Designing a minibinder against Holliday junction resolvase

Target sequence: MTIFKFDIEPVAQGRPRATRVGDSIRMYDPKKTANFKTDLRMMAQIAARGKHYKLLDGGLDVSINVFRPIPKSWSRKKRIEAANGLILPTTKPDISNYIKSIEDALNGVLWHDDNATVDIHGKKRYAETGYLTVEIKKIEVSNNEQIGIYRSNQK

Starting binder sequence: EELVARLRATGRKLKLSKENFESFFDVEPENPEDPNRYRVPMSKDAAEEMKELLQAAFDPRFIKISIESVSDDEGILIVSFSDDDEEEEEE

Predicted starting complex, target first:
């Protein structure tokens, strides 16, 4: 199990935009989303090399936790409550859009391909500064007693 | 490489916090009395590659990188953070 912490404000997947390139239509990310993915991907490349992280084979259980910066305009009491988890971020962006942008940025960097992720967990919380964590572990399966694992079919 | 080229094309630089650097390399400052300086042993080839990545990604005003030779094959990546945290009073 490996945990990565990235001190970068999380940016959720924005709606793709369309532009014409020659006679075809190309979809692209909004600038804020694209910049976030580039930055996170670079940080992850550095971190993976710094930790000597080796990509895992097999099925992965991935946890993505995003920490949204607490608005500075909130009262001191409200900011303290948010920092202590008593106020939860129930406004957009959705946790699913954070997962999407982060998975896209980290694809091929922290795992071979997003399709290897068979368990995905996400949390959206407040913190004093924006950051995110990614926890990666391989799901161990028994070769002889697959009956207890109801997520896969018997062969 | 491709990611370095993409970052350079935008003209943007990342800012790596000391805490994030420590987490990435699983290191602490070598000398508690110089808390902004890190020494990371690695092969010379790895140190050169990491230096290029860090220099491409981050503004040289906030992070300085050099390599000490230990032997023909071994080096030490030396990373020093400028006190941008101290700019709050003097800039």
């Amino acid at each position: 199990m490996t945990i990565f912490k990235f001190d970068i404000e999380p940016v959720a997947q924005g709606r793709p935009r369309a532009t014409r390139v020659g006679d075809s239509i190309r979809m692209y990310d909004p600038k804020k989303t694209a910049n976030f993915k580039t930055d996170l991907r670079m940080m992850a490349q550095i971190a993976a090399r710094g930790k000597h992280y080796k990509l895992l084979d097999g099925g992965l259980d991935v946890s993505i936790n995003v920490f949204r910066p607490i608005p500075k305009s909130w009262s001191r009491k409200k900011r303290i409550e948010a920092a202590n988890g008593l106020i939860l971020p129930t406004t957009k962006p959705d946790i699913s859009n954070y997962i999407k942008s982060i998975e896209d940025a980290l694809n091929g960097v922290l795992w071979h391909d997003d399709n290897a992720t068979v368990d995905i967990h996400g949390k959206k919380r407040y913190a004093e500064t924006g950051y995110l964590t990614v926890e990666i572990k391989k799901i161990e399966v028994s070769n002889n007693e697959q009956i207890g694992i109801y997520r896969s079919n018997q062969k | 490489e491709e990611l370095v080229a993409r970052l350079r094309a935008t003209g943007r630089k990342l800012k790596l916090s000391k805490e994030n650097f420590e987490s990435f390399f699983d290191v602490e400052p070598e000398n508690p009395e110089d808390p902004n300086r890190y020494r990371v042993p690695m092969s010379k080839d790895a140190a050169e590659e990491m230096k290029e990545l860090l220099q491409a990604a981050f503004d040289p005003r906030f992070i300085k990188i050099s390599i000490e030779s230990v032997s023909d094959d071994e080096g030490i990546l030396i990373v020093s953070f400028s006190d941008d945290d101290e700019e709050e009073e003097e800039e």

Every structure and binding outcome here is a model's prediction, not a measurement.

Problem. Would ordering R12H, in a binder loop, give a better binder than the starting design?

Solution. No, the prediction is an equivalent binder. Arginine makes a salt bridge with target D39 and a hydrogen bond to target N35. The shorter histidine lets go of N35 but hydrogen-bonds to D39, which may be compensation enough. The starting sequence remains the working design.

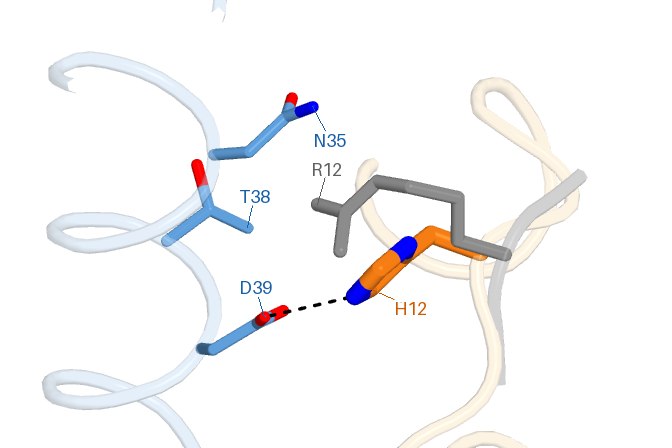
R12H beside target N35, T38 and D39, with the old side chain gray, the new one orange and target residues blue. Dashes in these pictures mark polar contacts in a single prediction; the text follows the consensus of the predictions, so the two can differ.

Problem. Does F25Y, in the binder's second helix, strengthen or weaken the complex?

Solution. It is predicted to weaken it greatly. Phenylalanine lies against target I46 and G50, a nonpolar surface that may accommodate a hydroxyl poorly. The model cannot place this candidate reliably, so that explanation is tentative. F25 stays.

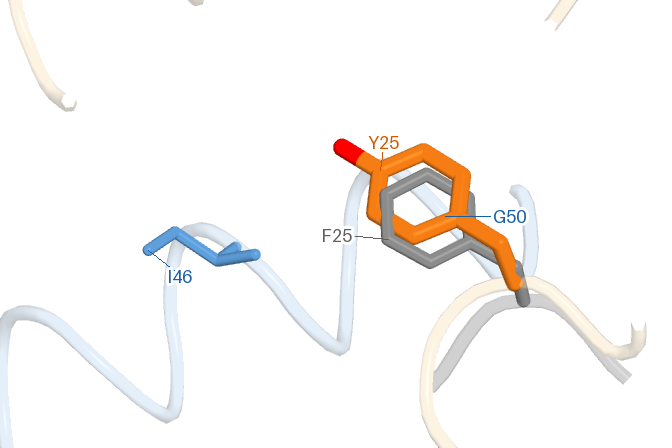
F25Y with target I46 and G50.

Problem. What is the likely effect of F24W, in the same helix?

Solution. Likely a gain in binding. Phenylalanine nestles among target F6, M43 and A47, and its backbone hydrogen-bonds to that of target K51. Tryptophan keeps all this, reaches target I46 and adds a hydrogen bond to the backbone of target K5. Its larger ring probably fills the site better while offering an NH donor. This candidate becomes the working design.

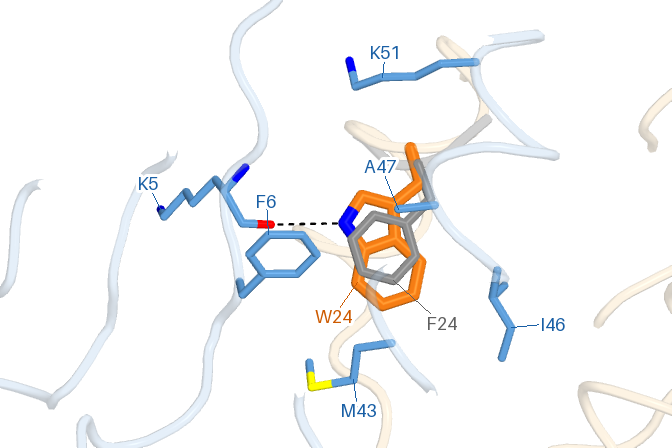
F24W among target K5, F6, M43, I46, A47 and K51.

Problem. With W24 in place, is binding gained or reduced with F25Y?

Solution. Sharply reduced, the model predicts. Tyrosine still meets target G50 but loses phenylalanine's contact with target I46, suggesting that the hydroxyl changes how the ring sits. The mutation is dropped.

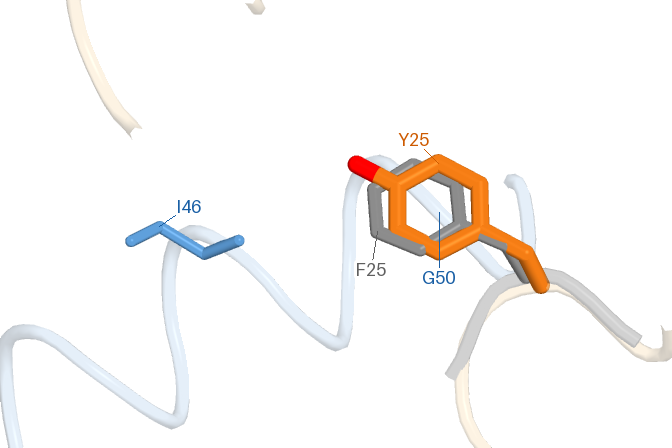
F25Y near target I46 and G50.

Problem. Is binding lower or higher after F25I?

Solution. Predicted binding is much lower. Isoleucine touches target G50 but not I46. Nearby, binder S17 loses its hydrogen bond to target D7, and binder N20 trades its bonds to the target backbone for one to the D7 side chain. A branched side chain seems a poor substitute for a flat ring, and F25 stays.

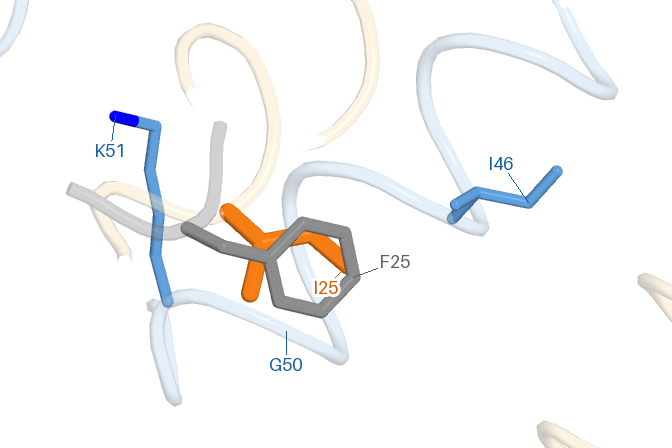
F25I with target I46, G50 and K51.

Problem. Does E19L, in the second helix, render the binder less effective?

Solution. Yes, it is predicted to be less effective. Glutamate has no consistent target contact in the working design, and leucine only grazes target D7, a poor partner for a nonpolar group. Binder M50 also leaves target I46. These changes do not clearly explain the loss. E19 is kept.

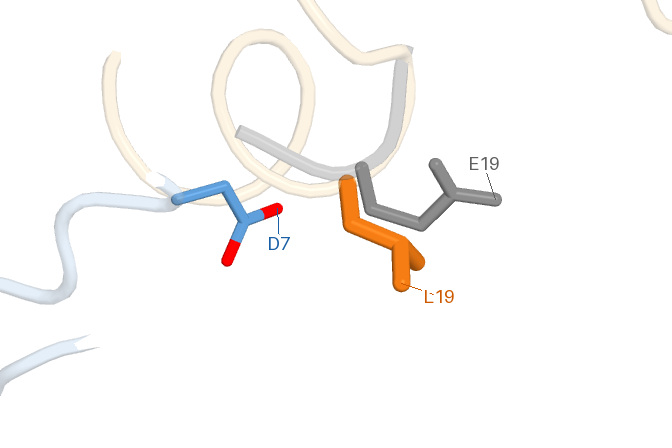
E19L near target D7.

Problem. Would ordering S17N, in the loop before that helix, give a better binder?

Solution. No, a worse one is expected. Serine hydrogen-bonds to target D7, whereas asparagine merely rests against it, perhaps because its longer side chain misaligns the donor. Binder R12 also loses a hydrogen bond to target N35. The working design keeps S17.

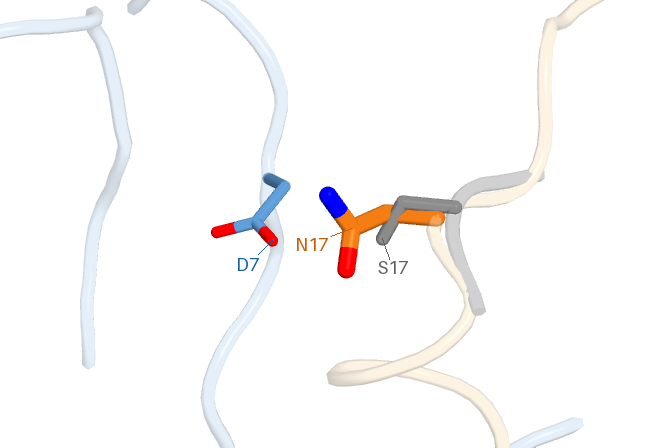
S17N beside target D7.

Problem. Does N20K, in the second helix, strengthen or weaken the complex?

Solution. It weakens the modelled complex considerably. Asparagine hydrogen-bonds to the backbone of target K5 and D7. Lysine hardly reaches D7 and forms no salt bridge, despite its positive charge. The bonds from binder S17 to target D7 and from binder W24 to target K5 also vanish, so the local polar network appears to unravel. The candidate is set aside.

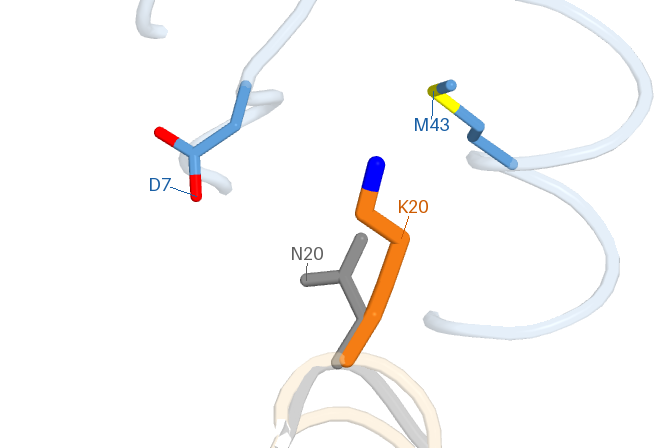
N20K near target D7 and M43, with the old binder laid onto the new pose.

Problem. What is the likely effect of N20R?

Solution. Likely a gain in binding. Arginine gives up asparagine's backbone bonds but forms a salt bridge with target D7 and lies along target K5, despite their like charges. Its broad guanidinium group may engage the carboxylate in a way that lysine's amine cannot here. Binder S17 loses its bond to D7, and binder M50 its contact with target I46, yet the balance is favorable. R20 joins the working design.

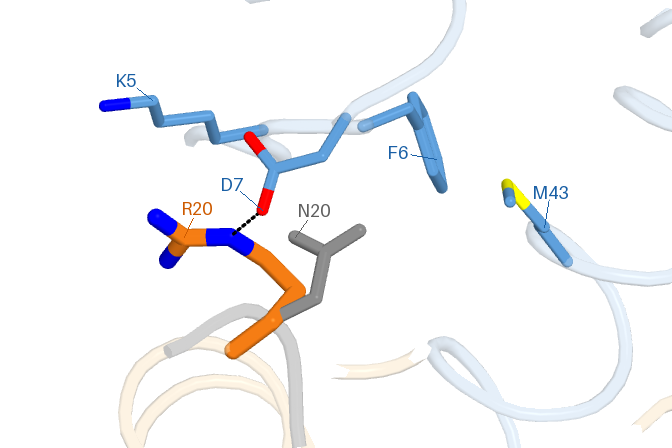
N20R among target K5, F6, D7 and M43.

Problem. Is binding gained or reduced with F25E?

Solution. Greatly reduced, by prediction. Glutamate puts a charge where phenylalanine covers target I46 and G50, and burying it there would probably be costly. No dependable bound arrangement emerges, so its contacts are unknown. F25 is retained.

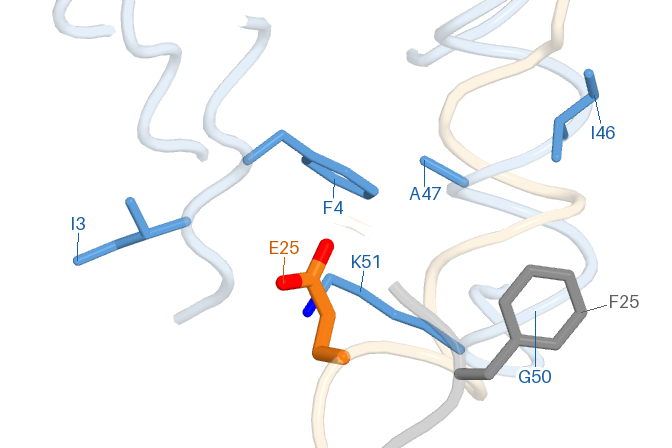
F25E laid onto the earlier design's pose, near target I3, F4, I46, A47, G50 and K51.

Problem. Is binding lower or higher after R20M?

Solution. Far lower in the model. Methionine touches target F6, D7 and M43 but cannot replace arginine's salt bridge. Binder S17 regains its bond to D7 and binder E19 pairs with target K5, while binder F25 slips off target I46. Judging from all the variants, position 20 seems to need a well-placed polar interaction. R20 stays.

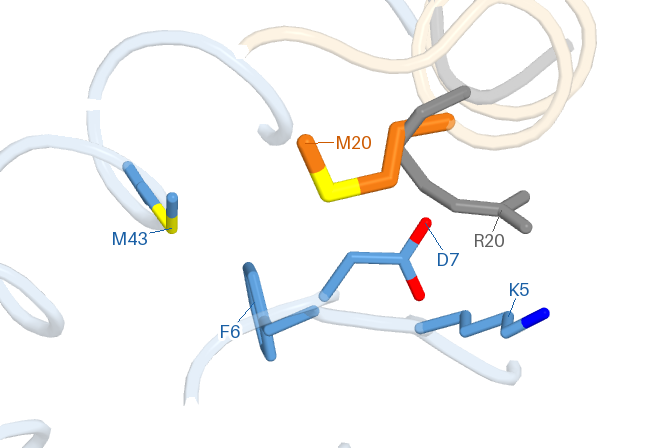
R20M among target K5, F6, D7 and M43.

Problem. With R20 in place, does F25I render the binder less effective?

Solution. Yes, it is predicted to be far less effective. This time isoleucine touches both target I46 and G50, as phenylalanine does, so those contacts alone do not explain the result. Farther off, binder R12 loses a hydrogen bond to target N35 and binder L14 leaves target D39, which may reflect a shifted fit. The working design is unchanged.

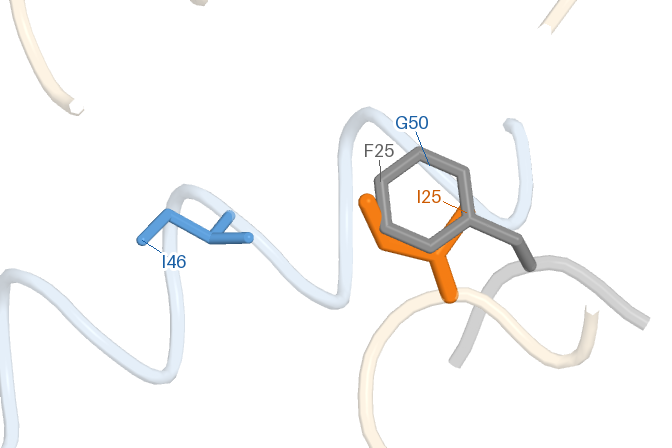
F25I against target I46 and G50.

Problem. Would ordering F25Y alongside W24 and R20 give a better binder?

Solution. No, the prediction is a much worse binder. Phenylalanine's seat on target I46 and G50 gives way to an uncertain placement of the binder, leaving no contacts to interpret. The mutation is not adopted.

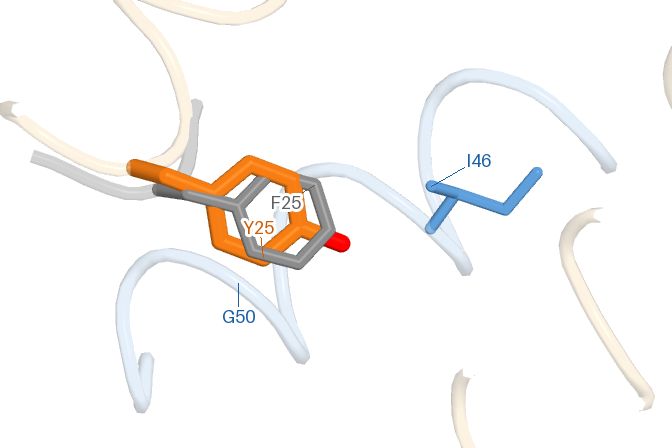
F25Y beside target I46 and G50.

Problem. Does L7F, in the binder's first helix, strengthen or weaken the complex?

Solution. It strengthens the predicted complex. In the working design, leucine touches only target M42, while phenylalanine spans target T38, D39 and M42. The wider ring probably covers this face of the target helix more fully, outweighing contacts lost by binder V4, R6 and L53. F7 is carried forward.

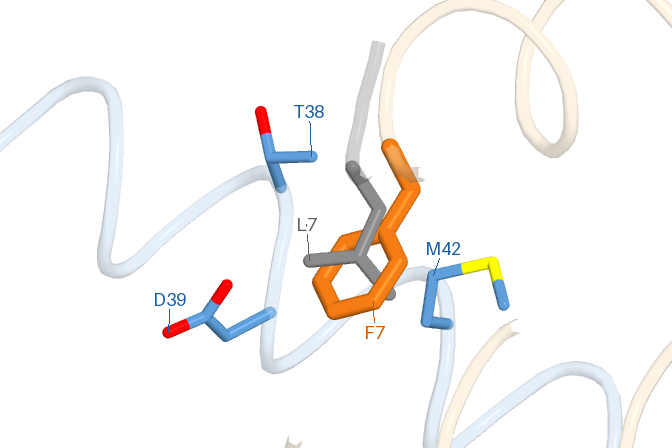
L7F against target T38, D39 and M42.

Problem. What is the likely effect of F25Y now that F7 is present?

Solution. Likely a loss in binding, though a milder one than before. Tyrosine stays on target G50 and hydrogen-bonds to the backbone of target I46, but gives up the ring's nonpolar contact with that residue. Binder S23 loses its backbone bond to target K51, and binder F7 leaves target D39. The new bond apparently does not repay the disturbed fit, and F25 stays.

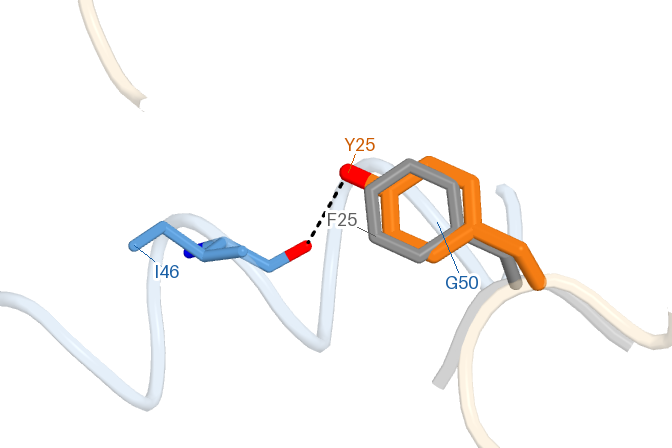
F25Y alongside target I46 and G50.

Problem. Is binding gained or reduced with L3F, in the first helix?

Solution. Neither; predicted binding is about the same. Leucine already touches target R41, M42 and Q45. Phenylalanine adds target T38, and binder L14 and A57 pick up M42. Since binder F7 already covers T38 and M42, the extra contact may be redundant. The working design keeps L3.

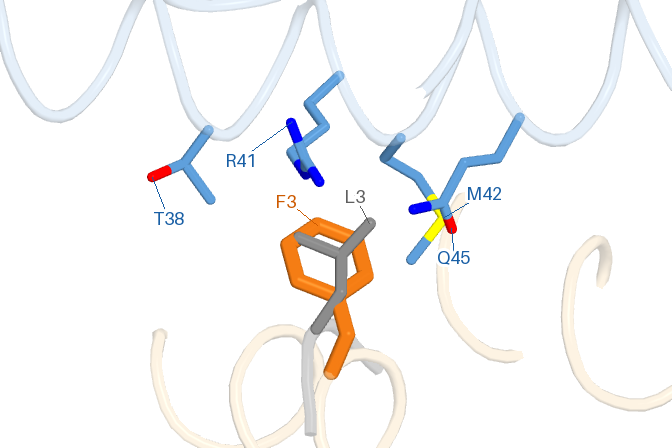
L3F against target T38, R41, M42 and Q45.

The best design overall carries F24W, N20R and L7F. It is predicted to bind far better than the starting design, with a confidently modelled interface.

Final binder sequence: EELVARFRATGRKLKLSKERFESWFDVEPENPEDPNRYRVPMSKDAAEEMKELLQAAFDPRFIKISIESVSDDEGILIVSFSDDDEEEEEE

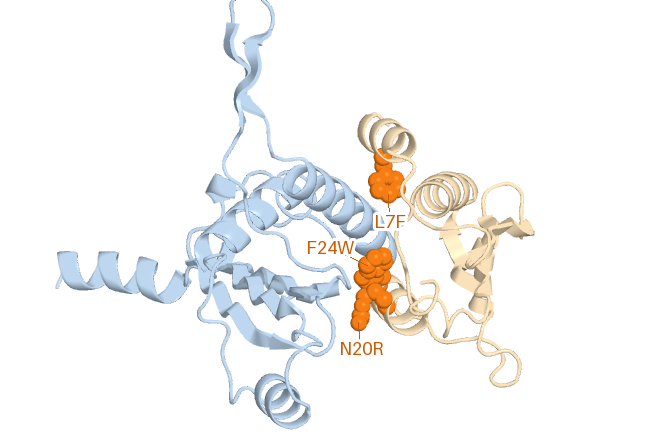
The final complex, with the target pale blue, the binder pale orange and side chains that differ from the start as orange spheres.

The predictions favor a binder that covers the nonpolar face of the target helix with well-fitted aromatic rings. Binder position 24 does best with tryptophan, which lies among target F6, M43, I46 and A47 and bonds to the K5 backbone. Position 25 favors phenylalanine over target I46 and G50, and position 7 favors it across target T38, D39 and M42. Leucine suffices at position 3. Binder L14, L53, L54 and F58 complete the nonpolar surface, though no mutation tests them.

Around this core, the model favors polar groups that actually reach their partners: arginine at binder position 20 for target D7, and arginine or histidine at position 12 for target D39. The final design also pairs binder E49 with target R49, and the backbones of binder S23 and W24 with target K51. The predictions argue most strongly against tyrosine, isoleucine or glutamate at binder position 25 and lysine or methionine at 20, and also against asparagine at 17 and leucine at 19.